# A nanobody against a DUF465 domain-containing protein

The target is a DUF465 domain-containing protein from Desulfovibrionales.

Target sequence: MEQYELDLITKYGDQDPQIKELWEEHLSLERELERFANKPFLSPQEESQMKEIKKRKLAGKSKLQDLLEEYRKREA

Starting nanobody, numbered sequentially along the chain: DVQLVESGGGSVQAGGSLRLSCAASGKTWLIGIMGWFRQAPGKEREGVAAGFTGSGSTYYADSVKGRFTVSLDNAENTVYLQMNSLKPEDTALYYCAAAGTPPAKGLNAHDYNYWGQGTQVTVSS

Backbone model:
Amino acid sequence: MEQYELDLITKYGDQDPQIKELWEEHLSLERELERFANKPFLSPQEESQMKEIKKRKLAGKSKLQDLLEEYRKREA
Amino acid sequence: DVQLVESGGGSVQAGGSLRLSCAASGKTWLIGIMGWFRQAPGKEREGVAAGFTGSGSTYYADSVKGRFTVSLDNAENTVYLQMNSLKPEDTALYYCAAAGTPPAKGLNAHDYNYWGQGTQVTVSS
Repeated sequence: MEQYELDLITKYGDQDPQIKELWEEHLSLERELERFANKPFLSPQEESQMKEIKKRKLAGKSKLQDLLEEYRKREA
Repeated sequence: DVQLVESGGGSVQAGGSLRLSCAASGKTWLIGIMGWFRQAPGKEREGVAAGFTGSGSTYYADSVKGRFTVSLDNAENTVYLQMNSLKPEDTALYYCAAAGTPPAKGLNAHDYNYWGQGTQVTVSS
């Protein structure tokens, strides 16, 4: 996430439940990924789990970025 | 925005203990990691300890491992630093810090968005 995106989330997240929900899910997925960060190797099942979490994180991030772009346009 | 307020600093003799607290208020739903940094006179600010909100994952500087414990109360949005076996080199201004997205290494000050005013810890020999 770029700094300008974080600024938009900060500014609009309390008034748009969709922004807040997507951000909270982003944080939850980051915490799930931390389970894998300290492991020297991953089993095939763990690698599949990690890849699935990364896919969900990317999808949620993309959806959040699209929503934030609409708010950015309002500020122009 | 997020406001951070530290407490618990003070003076203690070497070998003693102190417990720092930092309460977050405001838009606390933004916070993914909270931690502690310190700066001694004439030195650069350095990371001490940090923890992810919700997960219990923690990071420690090598100089404090085994002596300091970071913990988080997610319901209160509060981070604690239990400092045991204090040494004169632990003397510093201790800052609470928070970030939205947890940084990859957890103790890089540049990655933290919100900062407290700091609380002084002085350890006499």

All structures and binding outcomes here are computed predictions, not measurements.

## The three loops and the target's helices

The first step combines W29E, F52N and S55L. In CDR1, W29 rests against target I9, G13, D14, K20 and W23 and hydrogen-bonds to D14; in CDR2, F52 meets target E34 and S55 meets target R31. The trio appears to compromise predicted binding, and the variant cannot be placed reliably. Replacing a broad aromatic ring with an acid beside target D14 is a plausible cause.

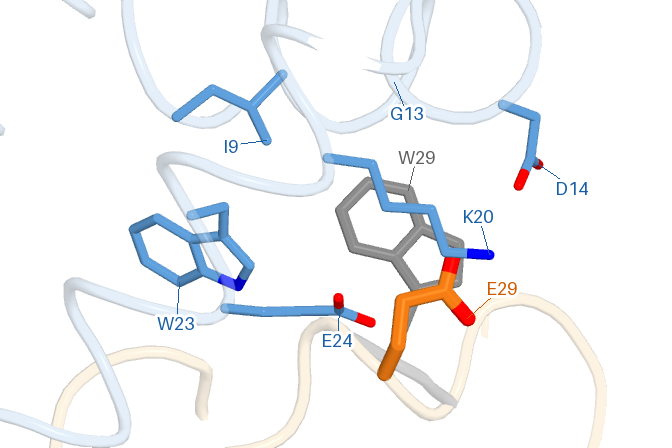
W29E laid onto the earlier pose near target I9, D14, K20 and W23, with the old side chain gray, the new one orange and target residues blue. Here and below, any dashes link polar atoms that lie close in one sampled model; the text goes by what most predictions agree on, which may be fewer bonds.

Next come S57D and G100D. S57 lies against target E34, while G100 in CDR3 grazes target W23 and L27. The change seems to hurt predicted binding, leaving the docking uncertain. One aspartate would face a like charge and the other a nonpolar patch, so either could be responsible.

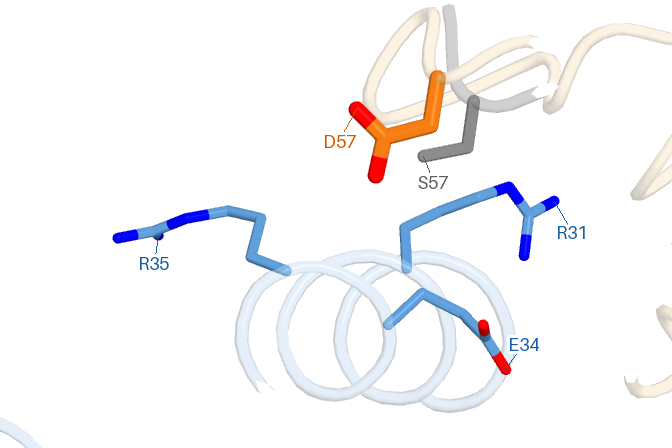
S57D with target R31, E34 and R35.

K27R is then paired with G100A. The binder's K27 forms a salt bridge with target D14 and a hydrogen bond to the backbone of target T10; G100 has only its faint contacts. This pair counts as a predicted loser for binding. No dependable arrangement emerges, so contacts cannot explain why such conservative substitutions cost anything.

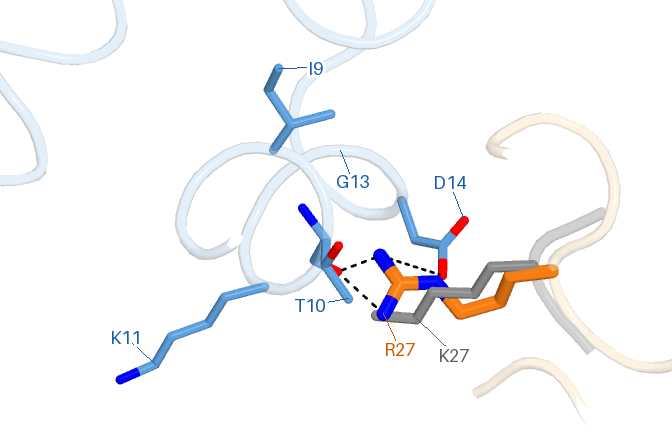
K27R with target T10, K11 and D14.

The following step makes T53I and G100M. T53 in CDR2 hydrogen-bonds to target R31, and G100 offers no side chain to nearby target W23. In this variant, predicted recognition of the target is far better, and it becomes the current lead. I53 only brushes R31, whereas M100 settles against target L6, I9 and W23. A flexible nonpolar chain suits that patch and may supply the gain, though neither substitution is tested alone.

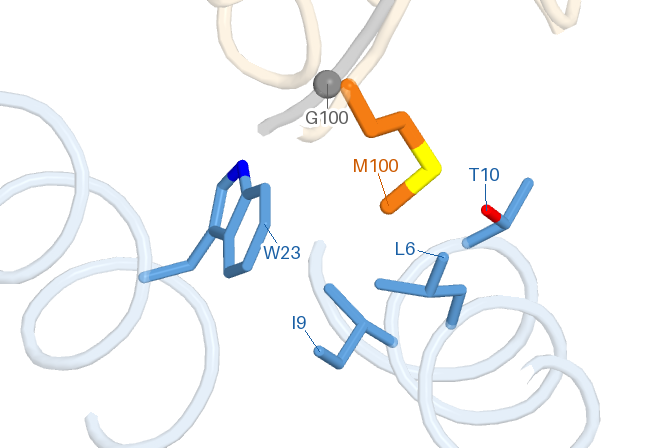
G100M with target L6, I9, T10 and W23.

## CDR2 along target R31 and E34

F52L, G54T and S57M are applied to the current lead, where F52 leans on target E34, G54 skims target R31 and S57 hydrogen-bonds to E34. The modelled mutant looks like a large step backward. L52 loses steady contact, T54 reaches target L27 and R31, and M57 trades the hydrogen bond for packing. New contacts do not guarantee a better fit: the loop may need glycine's flexibility at 54.

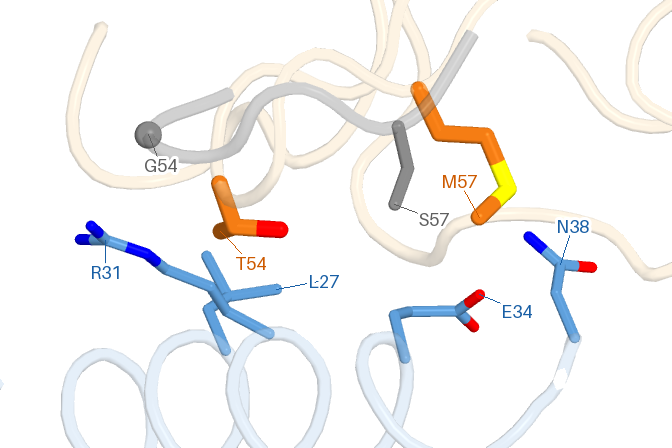
G54T and S57M with target L27, R31 and E34.

F52L returns with T101S. F52 contacts target E34, and T101 in CDR3 lightly touches target L6 and W23. Predicted affinity is essentially unaltered, and the current lead stays. L52 keeps the E34 contact this time, while S101 just grazes W23. An aromatic ring at 52 therefore seems dispensable when the rest of CDR2 is unchanged.

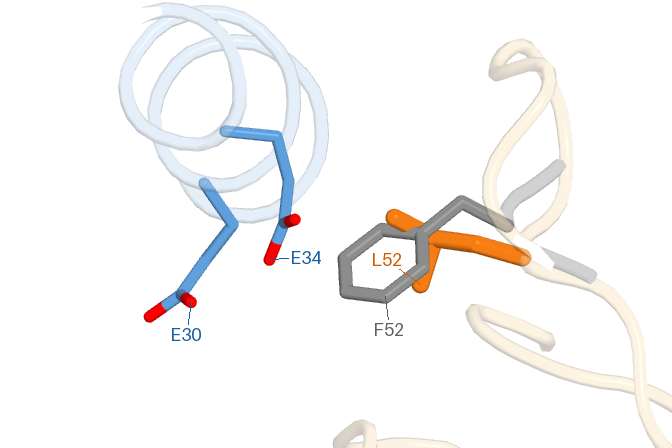
F52L with target E30 and E34.

The next substitutions are I31Y, F52Y and I53V. The binder's I31 and I53 make glancing contacts with target L27 and R31 respectively, and F52 sits against target E34. Together they appear to weaken predicted binding. Both tyrosines keep their predecessors' contacts, and the V53 backbone gains a hydrogen bond to R31, so the contacts leave the decline unexplained.

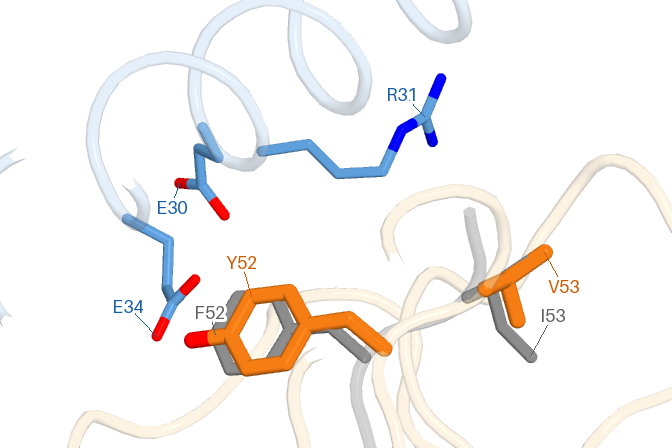
F52Y and I53V with target E30, R31 and E34.

Another step joins F52L, G54Y and S57L, replacing two partners of target E34 and the glycine beside target R31. The change seems to hurt predicted binding badly. Y54 lies along R31, but L52 disengages and L57 scarcely reaches E34. Since F52L is tolerated elsewhere, a side chain at 54 may be shifting the loop away from E34.

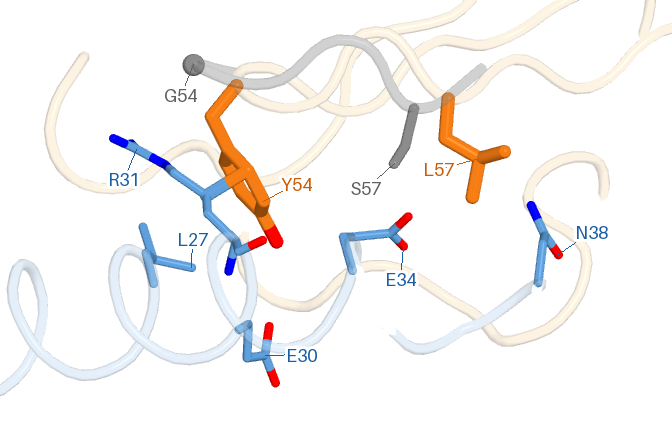
G54Y and S57L with target L27, R31 and E34.

## CDR1 around target D14 and W23

W29Y, L30N and G32F all alter CDR1. W29 spans the surface from target I9 to W23; L30 touches target T10 and hydrogen-bonds through its backbone to W23; G32 skirts target L27. The set rates as a heavy loser for predicted binding, with no trustworthy placement. A smaller ring at 29, lost nonpolar surface at 30 and crowding at 32 could each contribute.

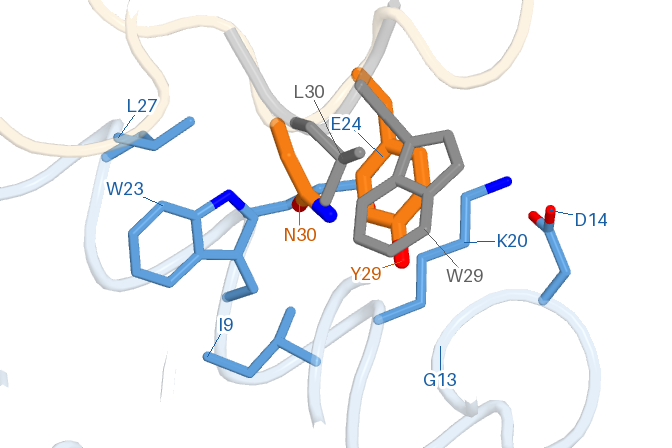
W29Y and L30N laid onto the earlier pose near target I9, D14, K20 and W23.

W29F follows, with G54R and S57G. W29 and S57 hydrogen-bond to target D14 and E34 respectively, and G54 lies near target R31. Modelled recognition is poorer. F29 occupies much the same site and reaches target E24, but gives up target I9 and, lacking the indole NH, the bond to D14. R54 bonds to R31 through its backbone yet brings a like charge close, and G57 loses contact. Each is a plausible cost.

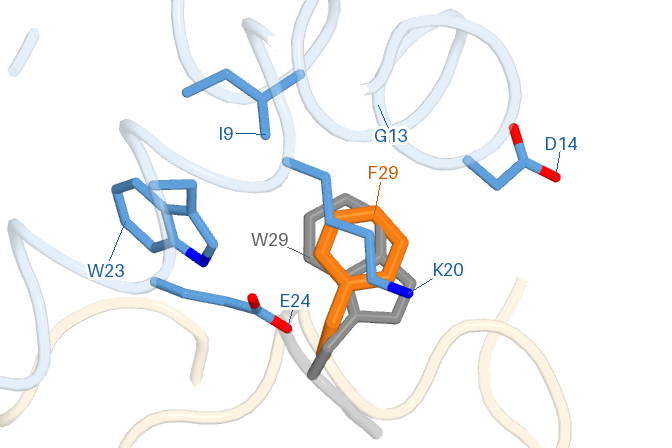
W29F with target I9, D14, K20, W23 and E24.

L30F is tried with Y114M in CDR3. The binder's L30 contacts target T10 and W23, while Y114 grazes T10. The mutant looks like a major setback in predicted binding. F30 preserves leucine's contacts, but M114 has no steady partner and W29 stops packing against target D14. Y114 may support the neighbouring loop, although the contacts hardly account for so large a drop.

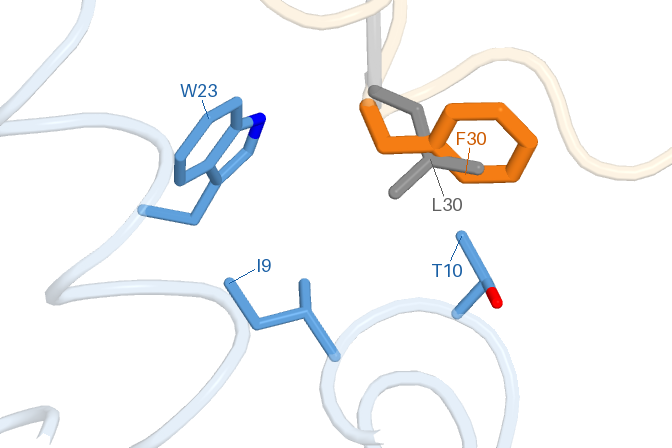
L30F with target I9, T10 and W23.

## The charged edges of the site

K27R now accompanies F52V and S57G. K27 pairs with target D14, while F52 and S57 both engage target E34. Predicted affinity is compromised. R27 retains the salt bridge and the bond to the target T10 backbone, though W29 again loses its packing against D14. V52 and G57 only skim E34, suggesting that shortening both leaves this glutamate poorly held.

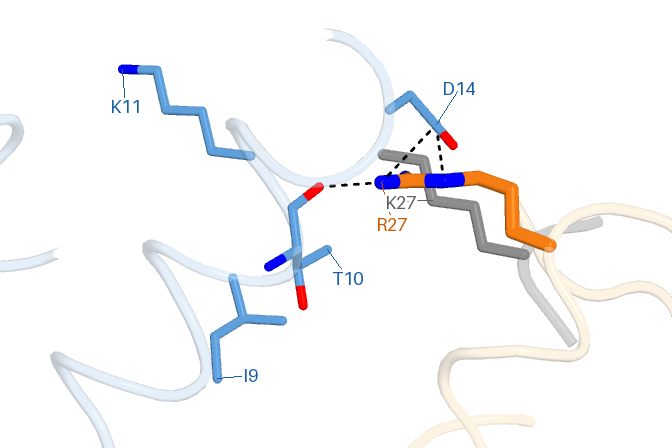
K27R with target T10, K11 and D14.

The next step brings S57L, T101S and G106H. S57 hydrogen-bonds to target E34, T101 brushes target L6 and W23, and G106 in CDR3 has no regular partner. The combination appears to boost predicted binding and becomes the current lead. L57 rests against E34, H106 hydrogen-bonds to it, and S101 hydrogen-bonds to target E30. Giving both carboxylates a polar partner probably helps. The other two substitutions appeared earlier without a gain, which points toward H106 but does not isolate it.

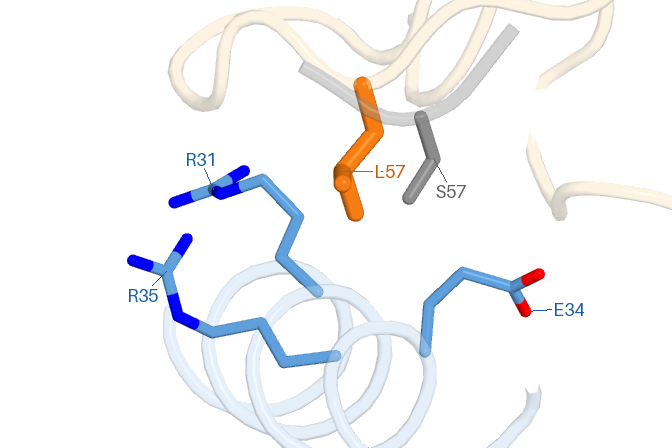
S57L with target R31, E34 and R35.

G32N, I33L and P102A come next. G32 is in faint contact with target L27, I33 has no steady contact, and P102 in CDR3 grazes target L27 and E30. The change seems to help predicted binding, and all three enter the current lead. N32 hydrogen-bonds to target E30, R31 and the L27 backbone, as suits an amide that both donates and accepts. A102 touches E30 and bonds to it through its backbone, plausibly using the NH that proline lacks. L33 stays off the target. The new polar network is the likely benefit.

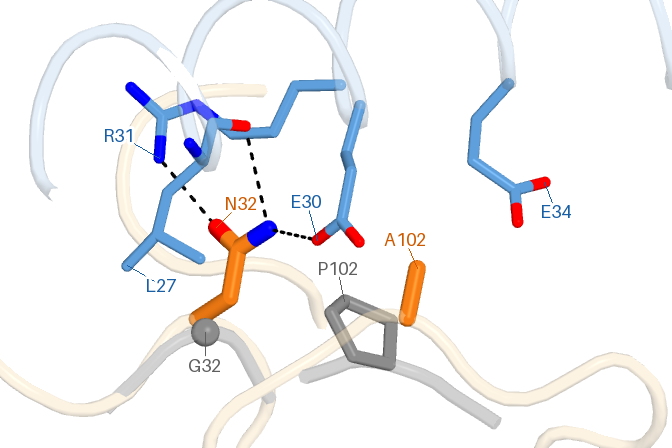
G32N and P102A with target L27, E30 and R31.

## The W23 patch and the neighbouring polar surface

L30F reappears with S55A and M100A. The binder's L30 touches target I9, T10 and W23, S55 grazes target R31, and M100 rests against target L6 and W23. The set rates as neutral for predicted binding and is not carried forward. A100 keeps only faint contacts, but F30 spreads over L6, I9, T10 and W23. A55 meets R31 and makes a backbone hydrogen bond to target R35. Phenylalanine may be covering the patch that methionine vacates.

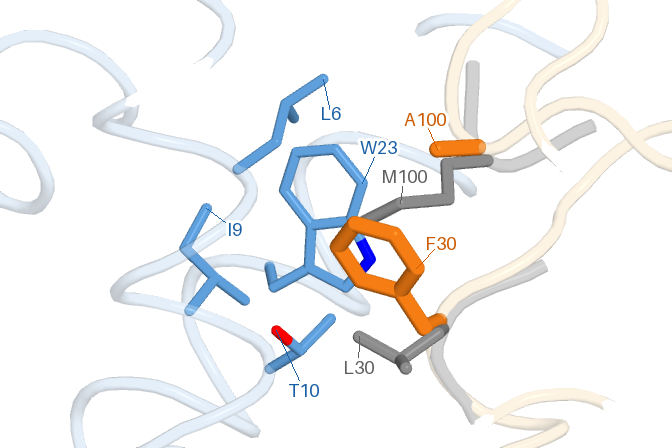
L30F and M100A with target L6, I9, T10 and W23.

K27T, W29N and S101K alter two residues that bond to target D14 and one that bonds to target E30. Predicted recognition is far poorer, and the complex has no reliable geometry. Losing the salt bridge and the indole together probably undoes the hold of CDR1, while the lysine's own effect cannot be separated.

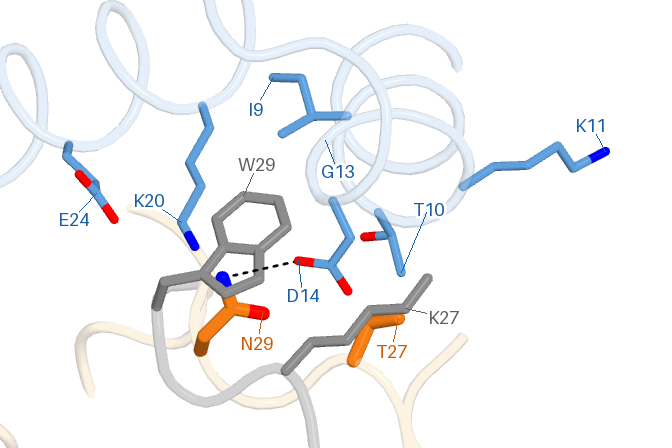
W29N and K27T with target I9, T10, D14 and K20.

Y59S and S101V follow. In the current lead, Y59 in CDR2 hydrogen-bonds to target N38, and S101 to target E30. The modelled mutant looks much weaker. S59 makes no steady contact, V101 touches target L6 instead, and N32 loses its bond to the target L27 backbone. Both N32 and F52 stop packing against target R31. Removing the two hydroxyl contacts seems to loosen the surrounding network too.

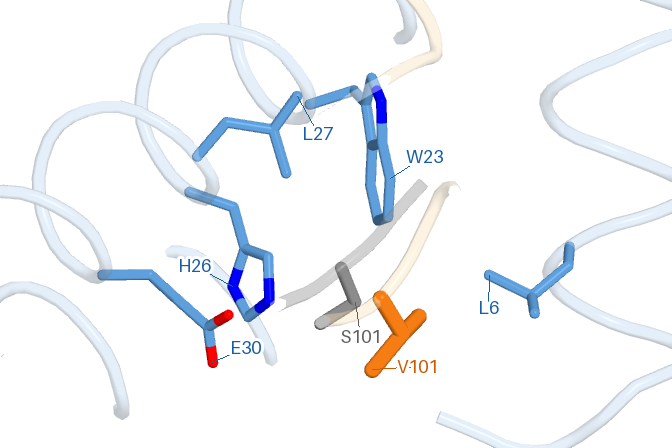
S101V with target L6, W23 and E30.

N32W, F52Y and S55Y introduce large aromatic side chains. N32 bonds to target L27, E30 and R31, F52 lies against R31 and target E34, and S55 skims R31. Predicted affinity is severely compromised, and no credible docking results. Tryptophan cannot reproduce the amide's bonds and, like the earlier phenylalanine at 32, may be too bulky.

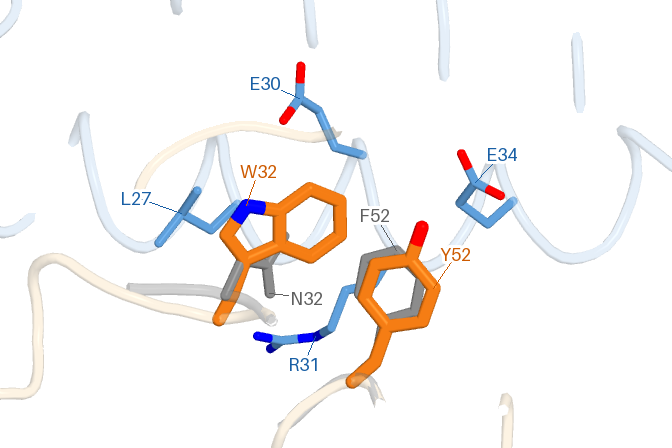
N32W and F52Y with target L27, E30, R31 and E34.

## The assembled interface

The best design carries G32N, I33L, T53I, S57L, G100M, T101S, P102A and G106H. It is predicted to bind far better than the starting nanobody, with a confidently modelled interface.

Final sequence: DVQLVESGGGSVQAGGSLRLSCAASGKTWLINLMGWFRQAPGKEREGVAAGFIGSGLTYYADSVKGRFTVSLDNAENTVYLQMNSLKPEDTALYYCAAAMSAPAKHLNAHDYNYWGQGTQVTVSS

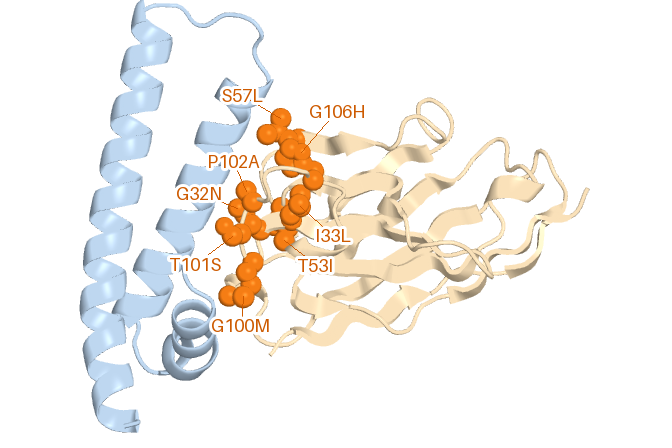
The final complex, with the target pale blue, the binder pale orange and side chains that differ from the start as orange spheres.

At one end of the site, the predictions favor keeping the binder's K27 and W29: a positive charge for target D14, and a broad ring that bonds to D14 while covering target I9, G13, K20 and W23. The patch at target L6, I9 and W23 wants nonpolar cover, supplied by M100 with L30, or apparently by F30 when position 100 is small.

Along the rest, they favor compact hydrogen-bonding groups: N32 for target L27, E30 and R31, S101 and the A102 backbone for E30, and H106 for target E34. The binder's F52 and L57 add packing against E34, the I53 backbone holds R31, and Y59 reaches target N38.

Variants predicted to fare worse include those that replace W29, G54 or Y114, put an aromatic ring at 32, shorten both 52 and 57, remove the hydroxyl contacts at 59 and 101, or bring like charges together. Because every step combines substitutions, these cautions apply most firmly to the combinations tried.